# Fitting a helical minibinder to an LOR/SDH domain protein

A surface that mixes hydrophobic side chains with charged ones sets a binder two tasks: cover the greasy groups, and leave each charge with water or a suitable partner. This site, built from helices, strands and loops, also presents backbone groups that can form hydrogen bonds. It belongs to an LOR/SDH bifunctional enzyme conserved domain-containing protein from the Cyanobacteriota/Melainabacteria group.

The target sequence, possibly one domain of the protein: MDYKCTVELKGDIFDTLRLTSVLDEIVDSGCICKIKELKVGEIRADDSYARIKIRSENRKALDDLIESLKKYGATPVKIVSKTIEIQGHIVDSLTLSKILDMIFSNNARCEVQEIKIGLEKKDFSYAKIKISTTNQQIMDNLLEKIIKQGAVLIEQ

The starting minibinder, 92 residues long: SSLFKALFEELKQAVKIALFRFFYRLMRKLRKNKKLIQEANELLKKQIRRIQKASEEDFEEVLQSNVQEALRFARESGAGDLEDSLLDLLFN

A model of the two together, with the target as the first chain:
């Protein structure tokens, strides 16, 4: 059974090597991590951002690591995520565009995990999209609307 | 359209993460050389900024330039054995 926590770092995380130090400590603890978002400030270095998902089979090891990462400014963030599948003649119906507009309009994030677009009307298309938000109510409302558009919720 | 914009932003995000993973491995290999770590960090920030600013039209050229520059830095800093790691992260 894996325990998980997502942390975010903001500010001058590159020049201070805080992001590198966070990764070093995660690796040295034996936990597994995946960077989910990364941005370098375009004008000011202190506008940089990183979001990292951390997993461990040991709850205490994870909790101790998260506490230790606070010295680098890494703070827990709660992310609600759901994955959907969309299949069929989705280009003709504008289904994918409508779904993406719904996600964007509700300040949710999306990650297109897979997409295959048919070039002709008769061709099948496929999209696999991960939706993320910090608000469970927003997610529930989004999923209702998106499923009405023909998307299928995938359990992971 | 919003579809192409979303797909392009996701592509940029994946590339930035791959670049960071490569430079992290590089800096970890160079951990006793403070100057090279600083140079790697500056190059990483510069490359990520280029990806963030890239248009759909020039993205391939920006990426190719970034890759060649990163590989050259790795070879010159004694970490040329990481070359296949970067190519695998970006193109496989």
């Amino acid at each position: 059974m894996d325990y998980k926590c997502t942390v975010e770092l903001k500010g001058d995380i590159f020049d201070t090597l805080r992001l590198t130090s966070v990764l070093d400590e995660i690796v040295d603890s034996g936990c597994i991590c995946k960077i989910k978002e990364l941005k370098v400030g375009e004008i000011r270095a202190d506008d940089s951002y990183a979001r990292i998902k951390i997993r461990s089979e040991n709850r205490k090891a994870l909790d101790d690591l998260i506490e230790s990462l606070k010295k680098y400014g890494a703070t827990p963030v709660k992310i609600v995520s759901k994955t959907i599948e969309i299949q069929g003649h989705i280009v003709d119906s504008l289904t994918l565009s409508k779904i993406l507009d719904m996600i964007f309009s509700n300040n949710a994030r999306c990650e297109v995990q897979e997409i295959k677009i048919g070039l002709e009307k008769k061709d099948f298309s496929y999209a696999k999209i991960k939706i993320s938000t910090t608000n469970q109510q927003i997610m529930d409302n989004l999923l209702e609307k998106i499923i009405k558009q023909g998307a299928v919720l995938i359990e992971q | 359209s919003s579809l192409f914009k979303a797909l392009f932003e996701e592509l940029k995000q994946a590339v930035k993460i791959a670049l960071f993973r490569f430079f992290y491995r590089l800096m970890r290999k160079l951990r006793k050389n403070k100057k090279l770590i600083q140079e790697a960090n500056e190059l990483l920030k510069k490359q990520i900024r280029r990806i963030q600013k890239a248009s759909e039209e020039d993205f391939e050229e920006v990426l190719q330039s970034n890759v060649q520059e990163a590989l050259r830095f790795a070879r010159e800093s004694g970490a040329g054995d990481l070359e296949d790691s970067l190519l695998d992260l970006l193109f496989n």

All structures and binding outcomes here are computed, not measured. Each mutant is made from, and compared with, the working design, meaning the best design so far. Mutations are always in the binder, and target residues are identified as such.

## K16F

K16, in binder helix 1, hydrogen-bonds to the backbone of target L38. What happens when phenylalanine takes its place?

The mutant comes out far behind in the prediction and is dropped. The ring rests against target L38 but cannot donate a hydrogen bond, which probably accounts for part of the loss.

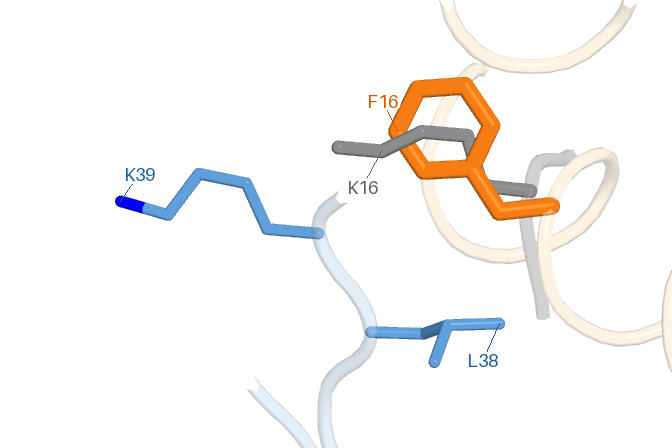
K16F near target L38 and K39, with the old side chain gray, the new one orange and target residues blue. The close-ups each come from a single predicted structure, whose polar contacts are dashed; the text counts only contacts that most of the models share.

## I37V

I37, in helix 2, only grazes target L17. How does the smaller valine fare?

The mutation is predicted to be neutral and is not kept. Valine makes the same marginal contact, so the missing carbon probably contributes little.

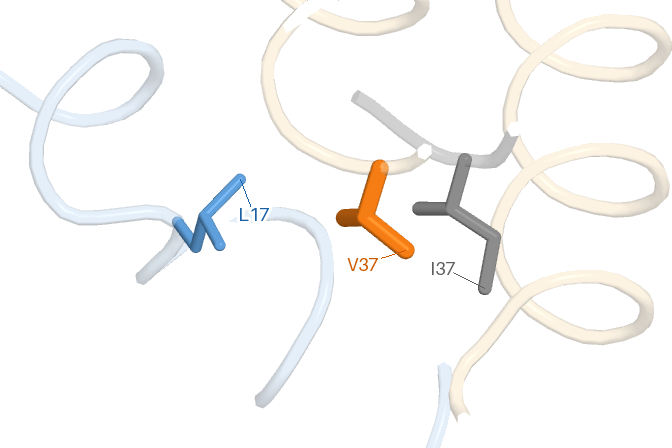
I37V beside target L17.

## K45R

K45, in helix 2, lies against target F14, D15 and V40 and forms a salt bridge with that aspartate. What does arginine do here?

It is predicted to be deleterious, so lysine stays. Arginine keeps those contacts, while binder N41 loses its hydrogen bond to target D15. That bond also disappears in the neutral I37V mutant, so the contacts offer no clear explanation.

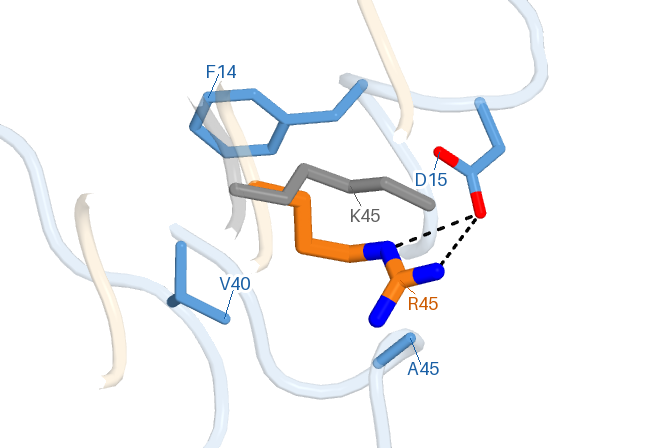
K45R with target F14, D15 and V40.

## R21E+L44A

R21, in helix 1, has no lasting target contact, while L44, in helix 2, touches target F14. What follows from reversing one's charge and shrinking the other?

The pair is predicted to be beneficial, and this mutant becomes the working design. E21 forms a salt bridge with target K34, while A44 no longer reaches the target. Offering that lysine an opposite charge plausibly drives the gain, but neither mutation is tested alone.

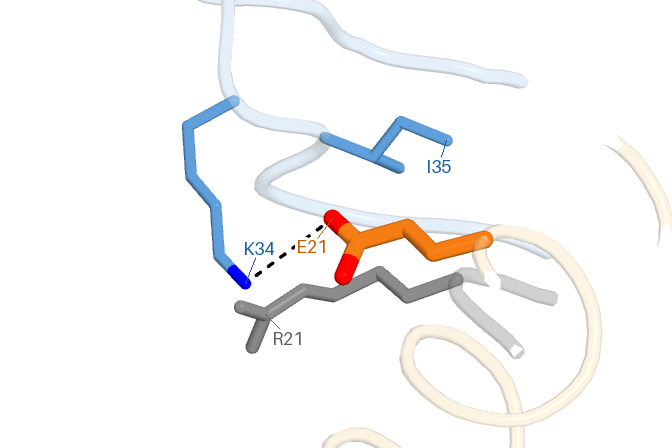
R21E near target K34 and I35.

## K16F+Q52L

K16 bonds to the backbone of target L38. Q52, in helix 2, touches target K39 and V40 and hydrogen-bonds to target E42 and the V40 backbone. How do two hydrophobic replacements compare?

They are predicted to be severely damaging and are discarded. F16 hardly meets target L38, and L52 merely leans on target E42. Lost hydrogen bonds are a likely cause, though K16F is very costly alone, leaving the share of Q52L unknown.

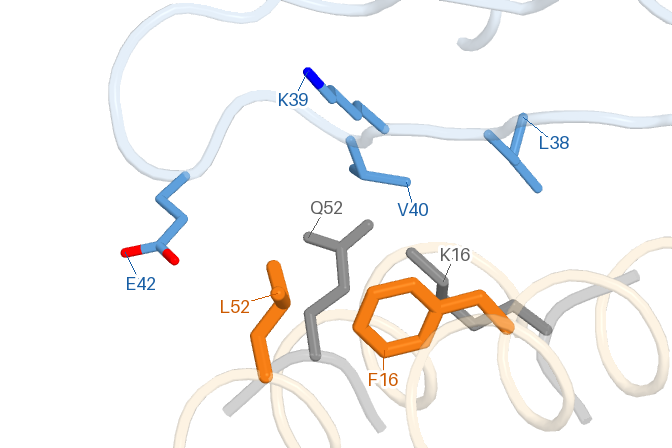
Q52L and K16F with target L38, K39, V40 and E42.

## E10Q

E10, in helix 1, hydrogen-bonds to the backbone of target V112. What is the effect of exchanging its carboxylate for an amide?

This mutant comes out ahead in the prediction, and E10Q joins R21E+L44A in the working design. Q10 keeps the bond and settles against target E111 and V112. An uncharged side chain probably sits more comfortably beside that glutamate.

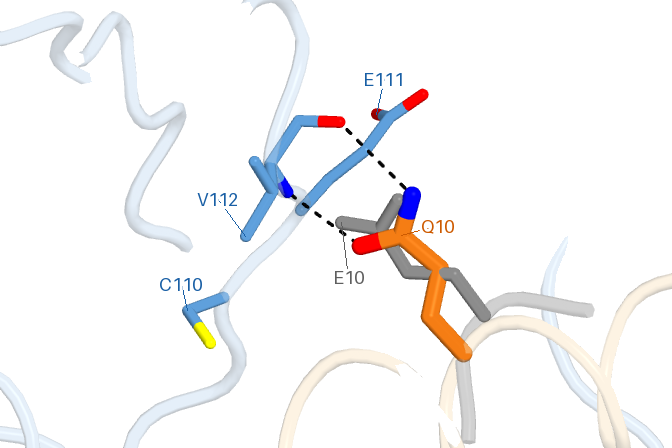
E10Q beside target C110, E111 and V112.

## L7E+Q10K

L7, in helix 1, touches target V112, while Q10 contacts target E111 and V112 and bonds to the latter's backbone. What if both become charged?

The prediction puts this mutant behind, and it is set aside. E7 loses steady contact, and K10 only brushes target C110. Either the lost hydrophobic contact or the lost hydrogen bond could be responsible.

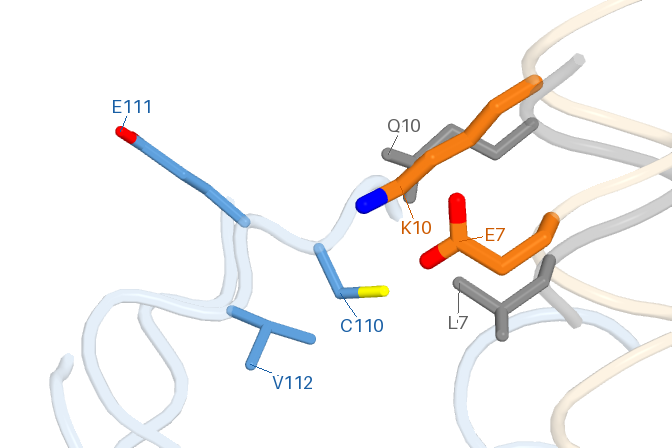
Q10K and L7E with target C110, E111 and V112.

## K16Y+M27H

K16 bonds to the backbone of target L38, and M27, further along helix 1, scarcely reaches target T20. How do two polar rings perform?

Together they are predicted to be deleterious, and neither is kept. Yet Y16 retains the backbone bond, and H27 adds a hydrogen bond to target D24. The contacts do not explain the result, although losing lysine's charge or flexibility may matter, as it may with K16F.

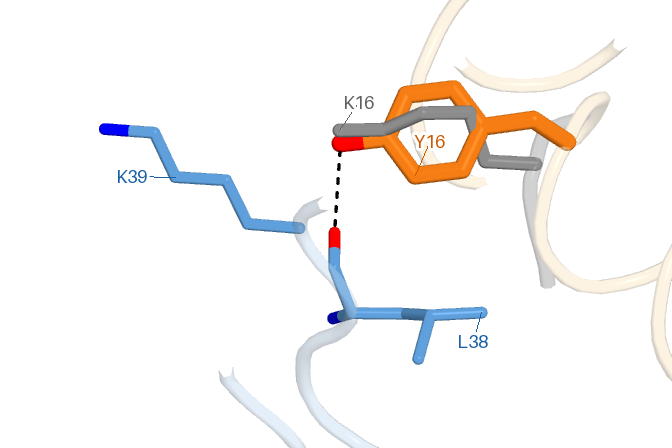
K16Y near target L38 and K39.

## L7M+R28K

L7 touches target V112, and R28, also in helix 1, forms salt bridges with target D24 and D28. What comes of two chemically conservative mutations?

The mutant falls behind in the prediction, and the working design stands. M7 shifts to target I115, K28 pairs only with target D24, and the bridge from binder E21 to target K34 disappears. Reduced charge pairing may be the cause, but it cannot be separated from the methionine's effect.

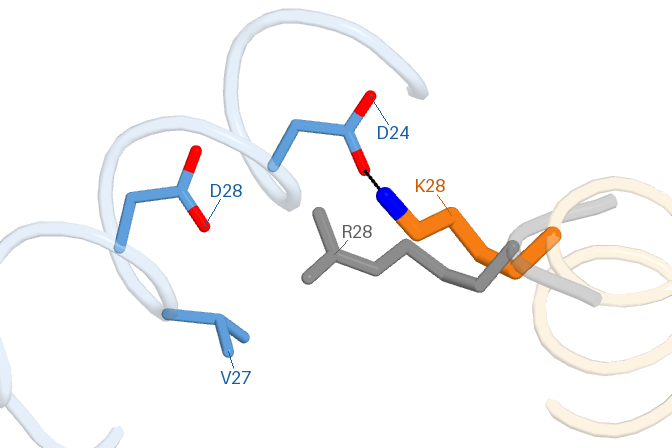
R28K with target D24, V27 and D28.

## S2R

S2, at the start of helix 1, touches target S97 and L100 and hydrogen-bonds to target D101. How does a long, positive side chain compare?

Arginine is predicted to be tolerated, without gain, so serine stays. R2 forms a salt bridge with target D101 and contacts target L100 and F104. The cost of ordering and desolvating arginine may offset these interactions.

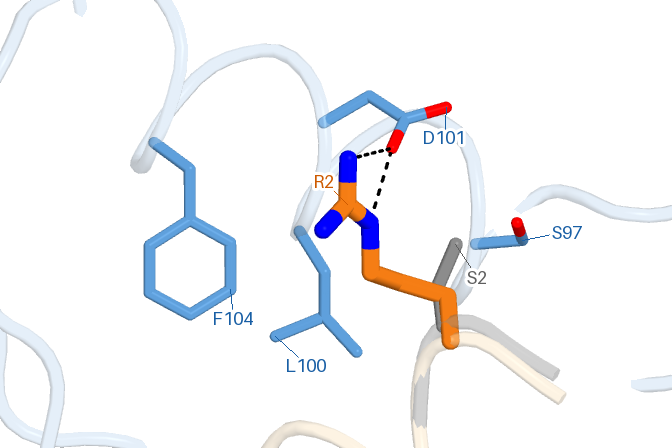
S2R among target S97, L100, D101 and F104.

## L71S

L71, in helix 3, makes no persistent contact with the target. What does serine change?

The mutant comes out about level in the prediction and is not adopted. S71 also lacks a target partner, which probably explains the indifference.

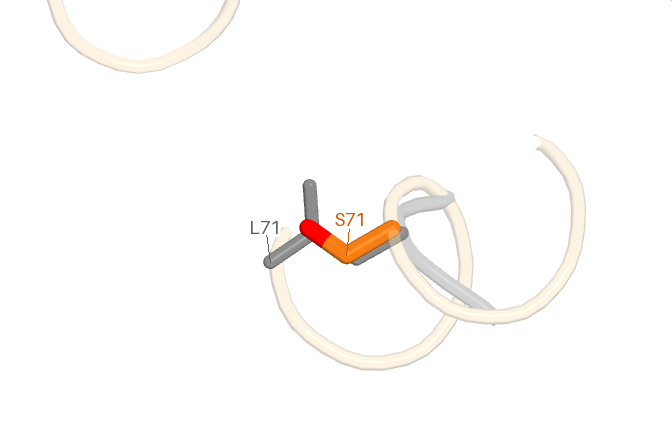
L71S, with no target residue near enough to draw.

## Q13E

Q13, in helix 1, lies against target E37 and hydrogen-bonds to the backbone of target L38. What happens when it gains a negative charge?

The change is predicted to be neutral, and glutamine remains. E13 preserves both interactions, which apparently matter more here than charge, despite the neighboring target glutamate.

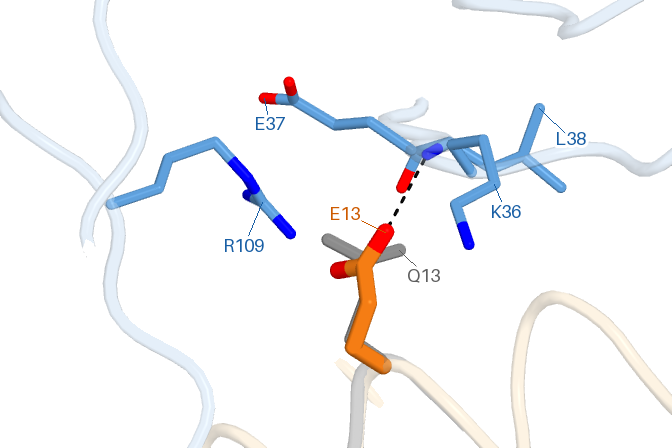
Q13E near target K36, E37, L38 and R109.

## F20V+R28K

F20, in helix 1, sits among target F14, L19, L23 and L38, while R28 pairs with target D24 and D28. How do smaller residues fare at both positions?

The combination is predicted to be damaging and is rejected. V20 touches target F14, I35 and L38, while the salt bridges to target D28 and K34 vanish. The same bridges vanish in L7M+R28K, casting suspicion on R28K without isolating it.

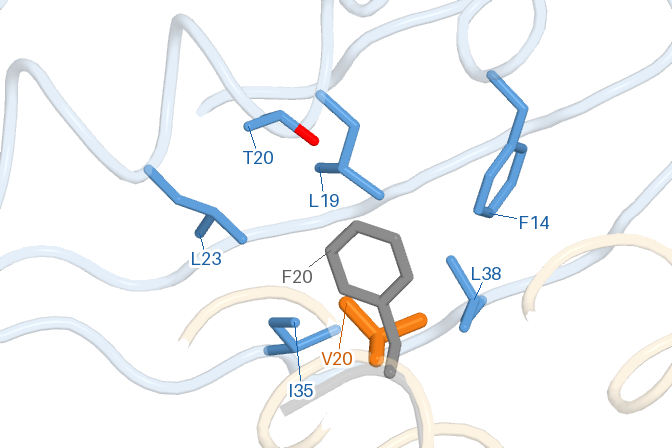
F20V among target F14, L19, L23, I35 and L38.

## F20A+Y24H

F20 covers that hydrophobic patch. One turn away, Y24 contacts target T20, L23 and D24, hydrogen-bonding to the backbones of the last two and to the aspartate's side chain. What do alanine and histidine bring?

The pair is predicted to be tolerated, with no advantage, and is not carried forward. A20 makes only faint contact, but H24 keeps both bonds to target D24, and binder R31 gains a salt bridge with target D28. These may compensate for the missing phenyl ring.

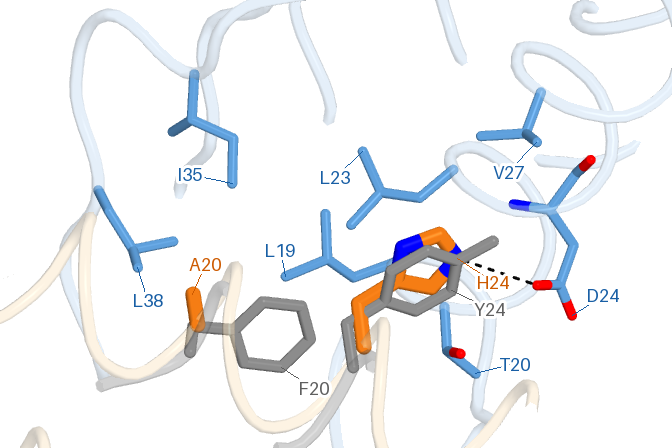
Y24H and F20A with target L23, D24, I35 and L38.

## I17E+Q52D

I17, in helix 1, rests on target I35 and K36. Q52 touches target K39 and V40 and bonds to the latter's backbone. What if both become acidic?

This mutant lands far behind in the prediction and is dropped. E17 keeps its neighbors, D52 loses steady contact, and binder Q13 and E21 lose their backbone bond and salt bridge, respectively. A charge against hydrophobic target I35 and a shorter reach at position 52 could both contribute.

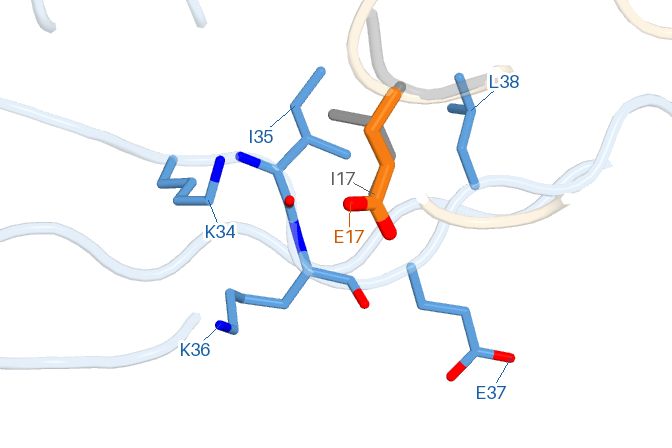
I17E beside target K34, I35, K36, E37 and L38.

## Y24S

Y24 lies across target T20, L23 and D24, hydrogen-bonding to the last two. How does serine, which also carries a hydroxyl, compare?

The mutation is predicted to be deleterious, so tyrosine stays. S24 just skims target L23 and makes none of those bonds. Read alongside the histidine mutant, this suggests that the polar group needs enough reach to meet the target helix.

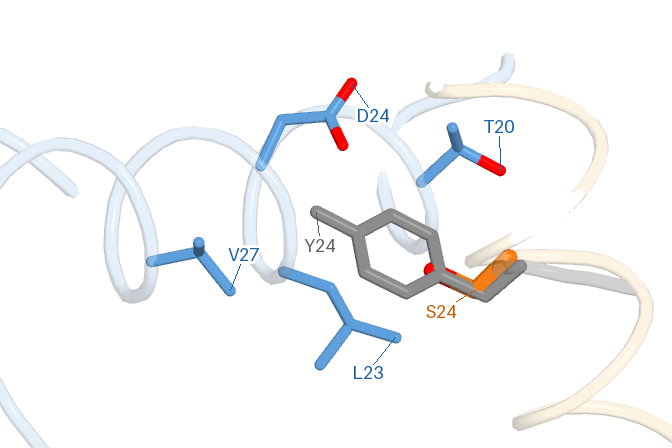
Y24S near target T20, L23, D24 and V27.

## K16E+K45M

K16 bonds to the backbone of target L38, while K45 touches target F14 and V40 and pairs with target D15. What results from reversing one charge and removing the other?

The mutant trails the working design in the prediction and is not kept. E16 loses the backbone bond, and M45 touches target F14 and D15 without a salt bridge. Either loss could explain the decline.

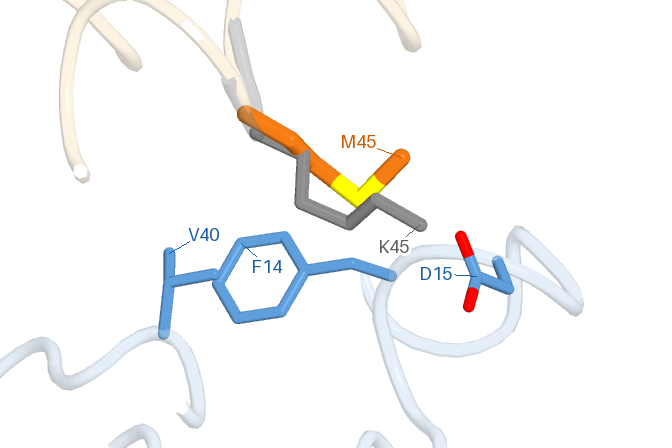
K45M with target F14, D15 and V40.

## What this target wants from a binder

The best design overall carries E10Q+R21E+L44A. It comes out far ahead of the start in the prediction, with a confidently modelled interface.

Its sequence: SSLFKALFEQLKQAVKIALFEFFYRLMRKLRKNKKLIQEANELAKKQIRRIQKASEEDFEEVLQSNVQEALRFARESGAGDLEDSLLDLLFN

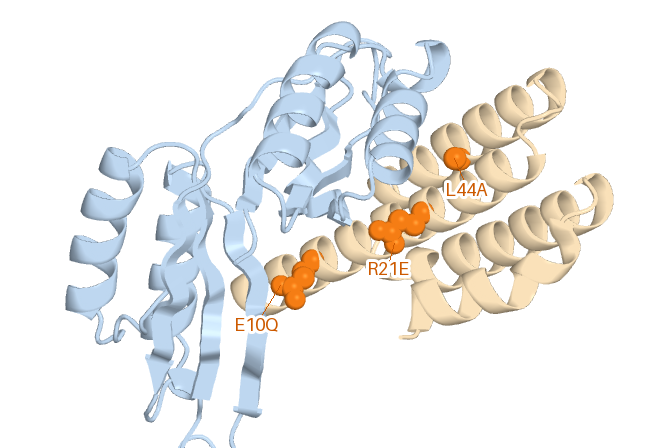
The final complex, with the target pale blue, the binder pale orange and the side chains changed by E10Q+R21E+L44A as orange spheres.

The predictions favor hydrogen bonds from binder helices 1 and 2 to the target backbone: glutamine at 10 and 52, glutamine or glutamate at 13, and lysine at 16. They also favor a polar ring at 24 and complementary charges, with E21 facing target K34, R28 facing target D24 and D28, and K45 facing target D15.

Binder L3, L7, I17, F20 and I48 supply hydrophobic contact, although alanine at 20 is tolerated alongside Y24H. Positions 2, 37 and 71 accept the substitutions tried.

The predictions discourage aromatic residues at 16, serine at 24 and arginine at 45. Less certainly, because the evidence comes from paired mutations, they also discourage acids at 7, 16, 17 and 52, lysine at 10 or 28, and methionine at 45.